Redesigning a Minibinder for Adenylyl-Sulfate Kinase

The target is adenylyl-sulfate kinase from Bacteroidota.

Target sequence: MVSEKAAVIWLTGLSGAGKTTIARELIEIFHRNNLNPVLLDGDEIRSAIEQTGFDEASRKVHNLRIGRLAALFEQQGHPVIVSMISPYDDIRQSVRALCQRFVEVFVNTPLETCIERDPKGLYKKAISKQIDNFTGISAPYDIPQKPEIELDTTQSSVTACALAIWQLYKS

Starting binder sequence: QRMTPEEILAASLNLTFALLEGRVTAGDEVARRARELRQAVADAERDGQGTDLTRLFLRAFEQVLAER

Predicted structure:
């Protein structure tokens, strides 16, 4: 029987990298172990609050807001799963400093694979310049320096990726 | 008259961030709003519409407010 442990599991990576799919699988693993993590989806939170934007300053504010929520829920004793691109290392490290147990999960799917997958059609629009400030195309992604876990969905299945995160969580 | 779970979530989040970012200060108005949200969560739970998230986000708001 696995005891619930407070932690913030922060999935970062490009659009199309597999973050949401891995997060969903991970939630199922928690549920099978009678644990109920808090899932924070960056897009859902953005649409629920005022002031949303896609320039760098607005994205940094948004990323920090999600991090502060995650830290609050961790303080309440919850395992927290965060799924968002989160491209700015300075913000990721600021959030790490707020948390007691921060697990940075770099979903390192190559850009070329993410473009081929293009699950929302957004890469096509970004490449044709129909949208601006798209991470990996016209905006930067800061590669995590020392993530607790680095995953590549071209080398590992979604289940294997989720299990790796689970094994680190429970250790 | 009743707030939906989505409305409770949005109000709790907006007030939490407003406090954290210094856009509002703790005082009678924010305290009154906290009581209204607590009642809204209680009403939703009594109606079978309560969710774990609405309780969690209200508690996050109350924690931030109490630290002020």

All structures and binding effects described here are predicted by computation, and none is measured.

The first trial puts glutamine in place of Leu13, in the binder's first helix. The variant is predicted to bind worse than the starting design, which remains the template, the best design so far. Leucine lies against the target's Ile45, Ile49 and Leu69, whereas glutamine keeps only Ile49. A polar amide probably suits this hydrophobic patch poorly.

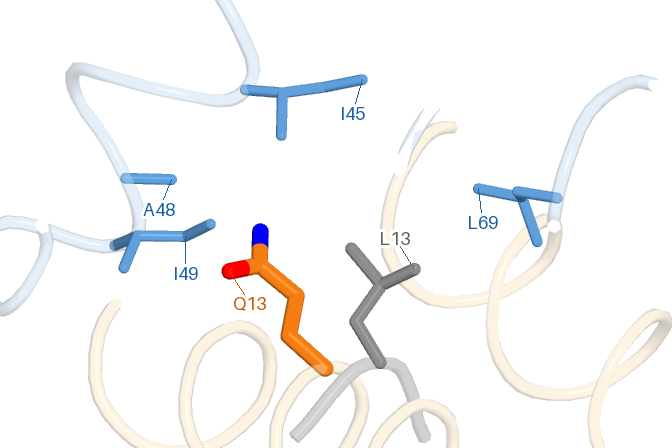
Glutamine in place of Leu13 near Ile45, Ile49 and Leu69, with the old side chain gray, the new one orange and target residues blue. Dashes in these pictures mark polar contacts in a single prediction; the description keeps to bonds found in a majority of the models.

The second trial puts histidine in place of Phe17 and valine in place of Leu20, along the same helix. Predicted affinity declines sharply. In the template, Phe17 rests on the target's Ile49 and Arg65, and Leu20 on its Arg68. The variant cannot be placed reliably on the target, and the effects of the two substitutions cannot be separated.

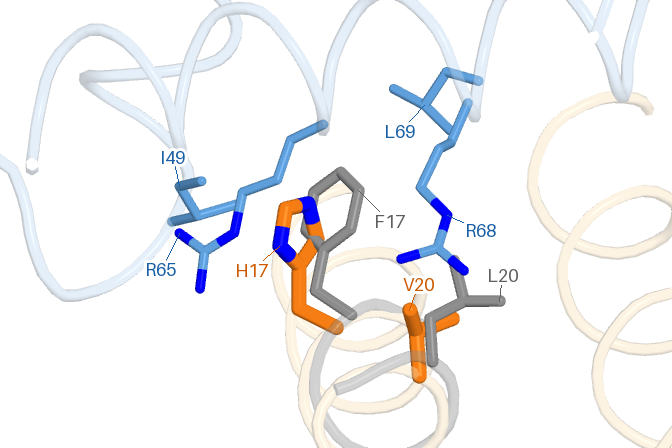
Histidine in place of Phe17 and valine in place of Leu20, overlaid on the template's pose near target Ile49, Arg65 and Arg68.

With arginine in place of Asn14, the binder is expected to perform on a par with the template, which is retained. Both side chains touch the target's Ile49, and a hydrogen bond to the target backbone merely moves from Glu50 to Ile49, apparently an even exchange.

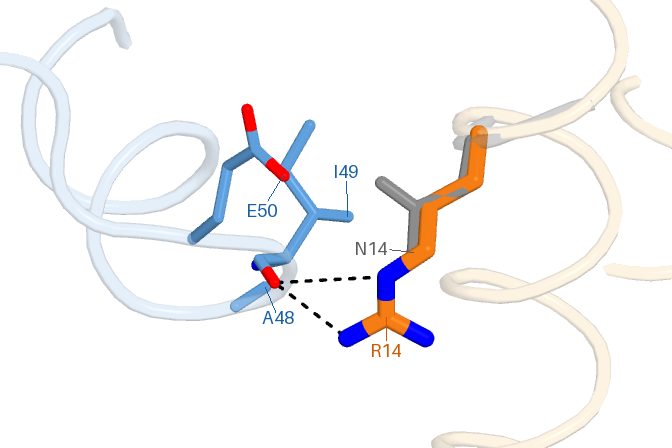
Arginine in place of Asn14, beside target Ala48, Ile49 and Glu50.

The next trial tests isoleucine in place of Ala60, in the binder's third helix, and modelled binding rises. Alanine reaches only the target's Phe73, while isoleucine also meets Leu72 and Gln76. The larger branched side chain seems to fill vacant space on this mostly nonpolar helical face. This variant becomes the template.

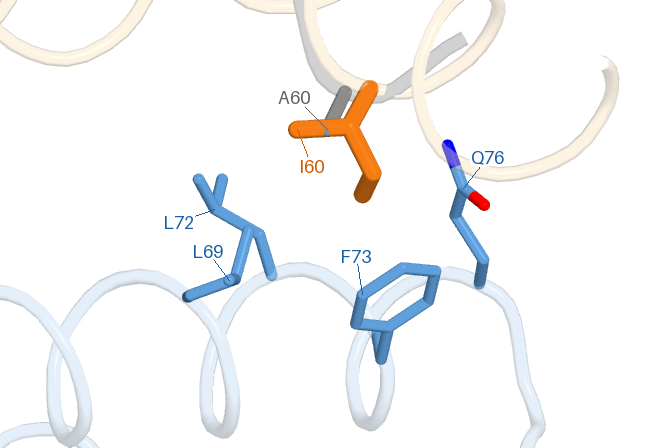
Isoleucine in place of Ala60, with target Leu69, Leu72, Phe73 and Gln76.

With tyrosine in place of the new Ile60, predicted binding deteriorates greatly. The ring touches the target's Leu69 and Leu72 but gives up Phe73 and Gln76. Nearby, the binder's Val64 leaves Leu72 and its Gln63 loses a hydrogen bond to Gln75, suggesting that the bulky ring unseats the helix. Isoleucine stays.

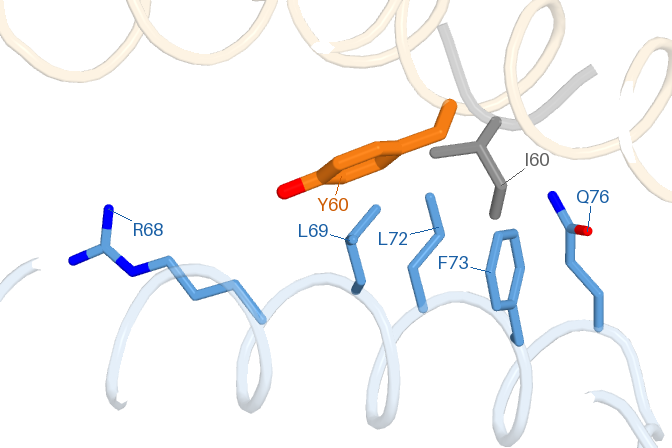
Tyrosine in place of Ile60, with target Leu69, Leu72, Phe73 and Gln76.

The variant with aspartate in place of Glu21, in the first helix, is computed to bind worse and is set aside. Either acid forms a salt bridge with the target's Arg65, and neighboring binder residues even gain contacts, so the contacts do not explain the decline.

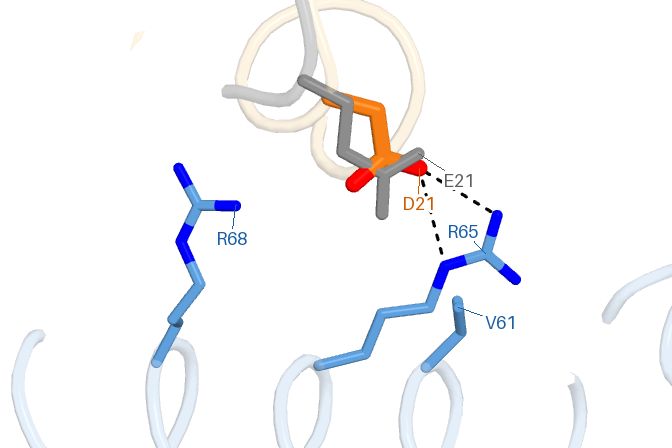
Aspartate in place of Glu21, near target Val61, Arg65 and Arg68.

For the variant with tyrosine in place of Phe17 and isoleucine in place of Leu56, in the third helix, predicted affinity falls steeply. Tyrosine keeps the target's Ile49 and Arg65 and adds a hydrogen bond to the Arg65 backbone, while isoleucine keeps Phe73. Nothing in these contacts accounts for the loss, and neither substitution is carried forward.

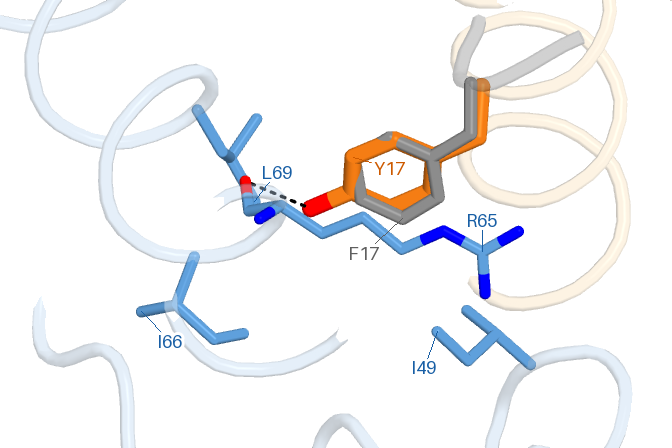
Tyrosine in place of Phe17, among target Ile49, Arg65, Ile66 and Leu69.

With arginine in place of Leu53, also in the third helix, the binder is predicted to perform far better than the template. Leucine makes no lasting contact with the target. Arginine forms a salt bridge with the target's Glu44 and a hydrogen bond to its Leu39 backbone, so a long, positive side chain appears to recruit partners that leucine cannot use. This variant is the new template.

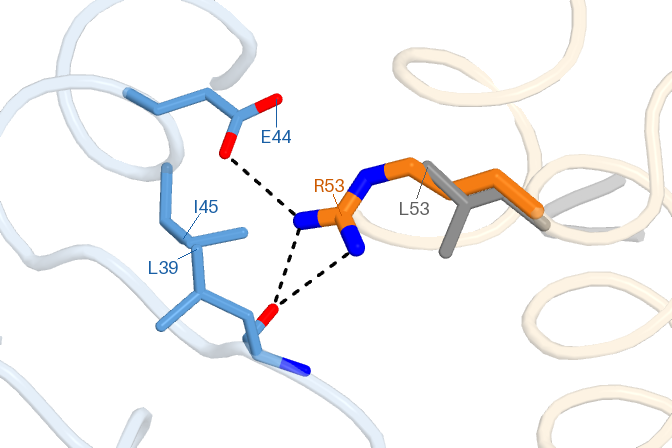
Arginine in place of Leu53, with target Leu39, Glu44 and Ile45.

Tyrosine is then tested in place of Ile60 on this template, and modelled binding drops sharply. Like isoleucine here, it touches the target's Leu69, Leu72 and Phe73. However, the binder's Val64 again leaves Leu72, and its Leu20 separates from the target's Arg68. Both tyrosine trials suggest that the ring displaces its neighbors, and Ile60 remains.

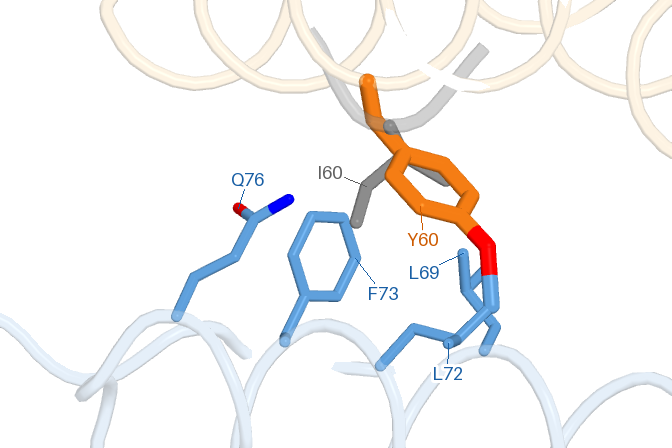
Tyrosine in place of Ile60, beside target Leu69, Leu72, Phe73 and Gln76.

The next trial combines histidine in place of Phe57 with serine in place of Arg59, both in the third helix. Predicted binding improves, and the pair enters the template. Phenylalanine touches the target's Leu40, Ile45, Leu69 and Phe73, of which histidine retains only Phe73. Serine forms a hydrogen bond with the target's Gln76, where arginine simply rests against it. The binder's Phe17 gains Leu69 and its Ile60 regains Gln76, although its Arg53 loses the backbone hydrogen bond. Smaller side chains may let the helices settle differently, but neither substitution can be credited alone.

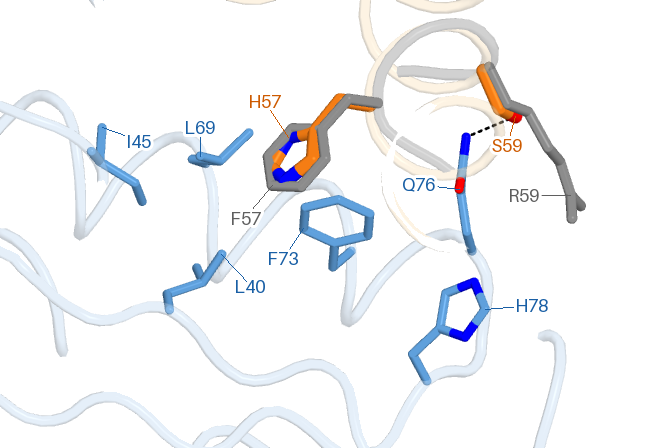
Histidine in place of Phe57 and serine in place of Arg59, with target Leu40, Ile45, Leu69, Phe73 and Gln76.

The variant with tyrosine in place of Leu56 is expected to bind far worse and is not kept. Leucine lies between the target's Val38, on a strand, and Phe73, on a helix. Tyrosine retains both and adds His78, so the contacts offer no clear explanation, though the ring may fit this space awkwardly.

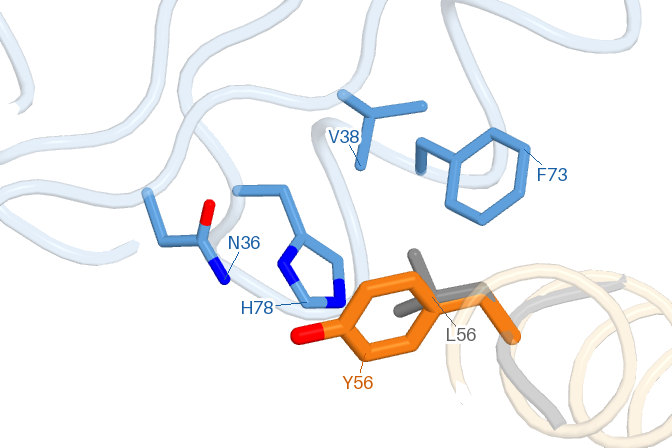
Tyrosine in place of Leu56, near target Val38, Phe73 and His78.

For methionine in place of Leu13 together with phenylalanine in place of Leu56, computed affinity declines. Methionine keeps the target's Ile49 but trades Leu69 for Ile45, while phenylalanine adds His78 to Val38 and Phe73. These contacts do not reveal which substitution is responsible, and the template keeps both leucines.

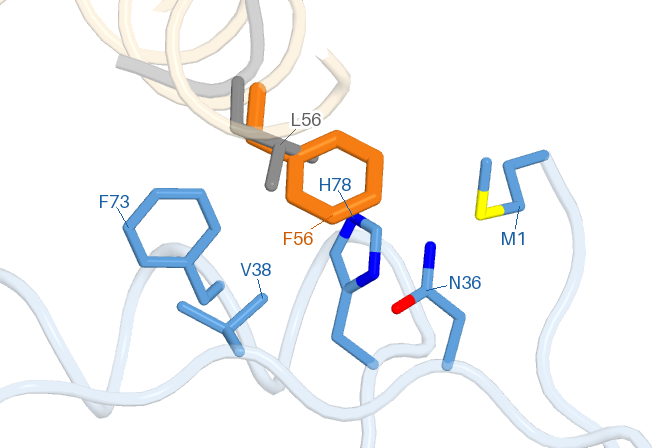
Phenylalanine in place of Leu56, near target Val38, Phe73 and His78.

With only phenylalanine in place of Leu56, the binder is predicted to perform far worse than the template. The ring keeps the target's Val38 but loses Phe73. In the first helix, Asn14 loses its hydrogen bond to the target's Glu50 and Leu20 leaves the target's Arg68, suggesting a shift of the whole binder. Met13 may have softened this effect in the preceding trial. Leu56 is retained.

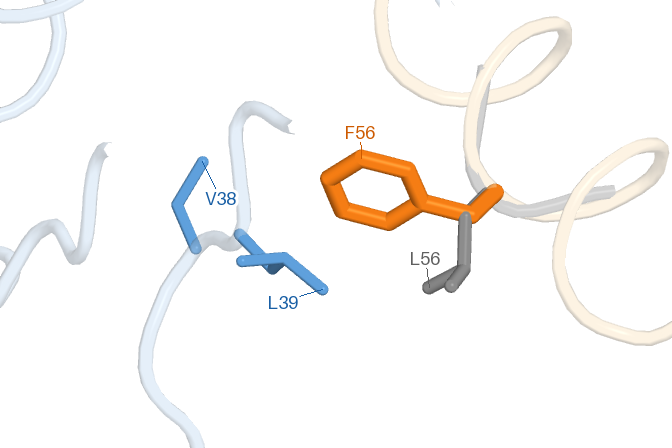
Phenylalanine in place of Leu56, with the template overlaid on the new pose near target Val38 and Leu39.

Another trial pairs glutamine in place of Phe17 with methionine in place of Gln63, in the third helix. Modelled binding drops steeply, and both are discarded. In the template, Phe17 covers the target's Ile49, Arg65 and Leu69, and Gln63 forms a hydrogen bond with its Gln76. No dependable bound arrangement emerges for the variant, and either substitution could be the cause.

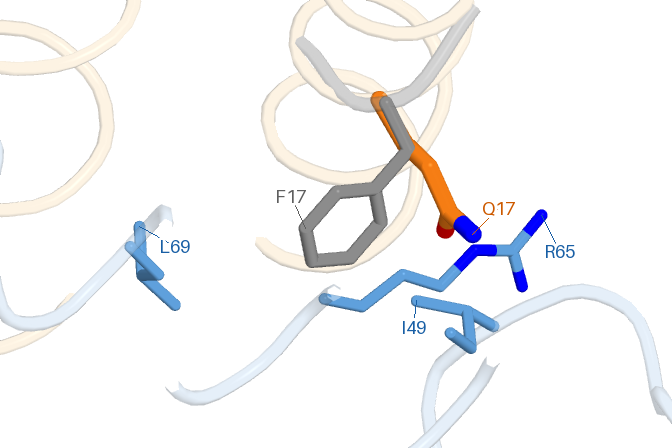
Glutamine in place of Phe17, overlaid on the template's pose near target Ile49, Arg65 and Leu69.

With threonine in place of Phe17, predicted binding deteriorates. Threonine still touches the target's Arg65 and Leu69 but loses Ile49, as does the binder's Leu13. The small polar side chain probably covers this surface less well than the phenyl ring, which stays.

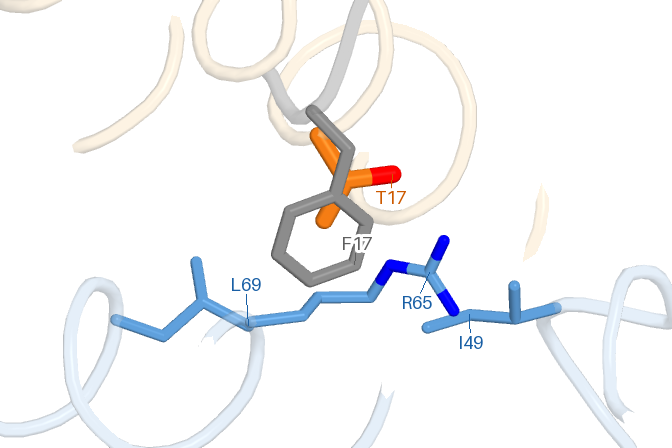
Threonine in place of Phe17, with target Ile49, Arg65 and Leu69.

The variant with asparagine in place of Leu13 is computed to bind far worse and is also set aside. Leucine sits against the target's Ile49 and Leu69, whereas asparagine only grazes Ala48 and Leu69, and the binder's Asn14 loses Ile49 as well. As with glutamine, an amide seems a poor match for this patch, and the shorter one covers less of it.

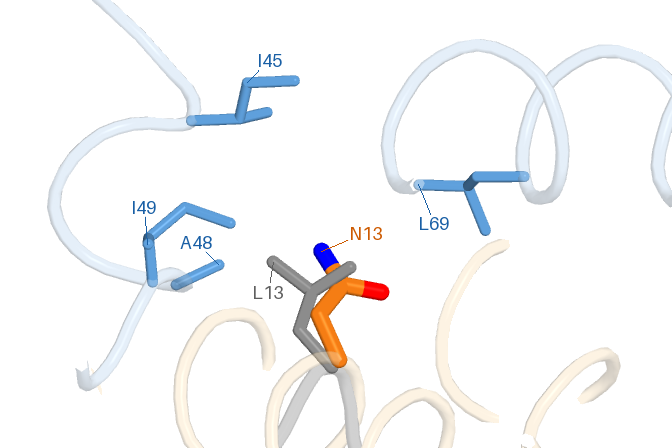
Asparagine in place of Leu13, near target Ile45, Ala48, Ile49 and Leu69.

The best design overall carries Arg53, His57, Ser59 and Ile60. It is predicted to bind far better than the starting design, with a confidently modelled interface.

Final binder sequence: QRMTPEEILAASLNLTFALLEGRVTAGDEVARRARELRQAVADAERDGQGTDRTRLHLSIFEQVLAER

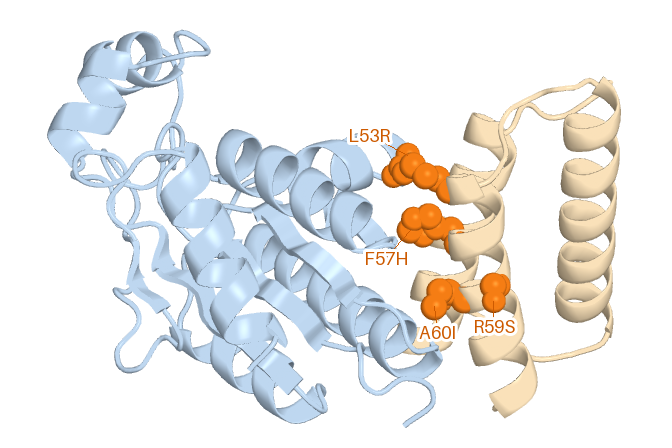
The final complex, with the target pale blue, the binder pale orange and side chains that differ from the start as orange spheres.

Against this target, the predictions favor hydrophobic side chains of fitting size, bordered by charged and polar partners. In the binder's first helix, they favor Leu13 and Phe17 over the target's Ile49 and Leu69, and glutamate rather than aspartate at position 21, opposite the target's Arg65. Position 14 accepts asparagine or arginine for a hydrogen bond to the target backbone.

In the third helix, they favor Arg53 facing the target's Glu44, Leu56 between its Val38 and Phe73, and Ile60 against its Leu69, Leu72 and Phe73. His57, beside Phe73, and Ser59, bonded to Gln76, are supported only as a pair. The substitutions to avoid are polar amides at position 13, a small polar residue such as threonine at 17, phenylalanine or tyrosine at 56, and tyrosine at 60, even where a larger ring reaches more of the target.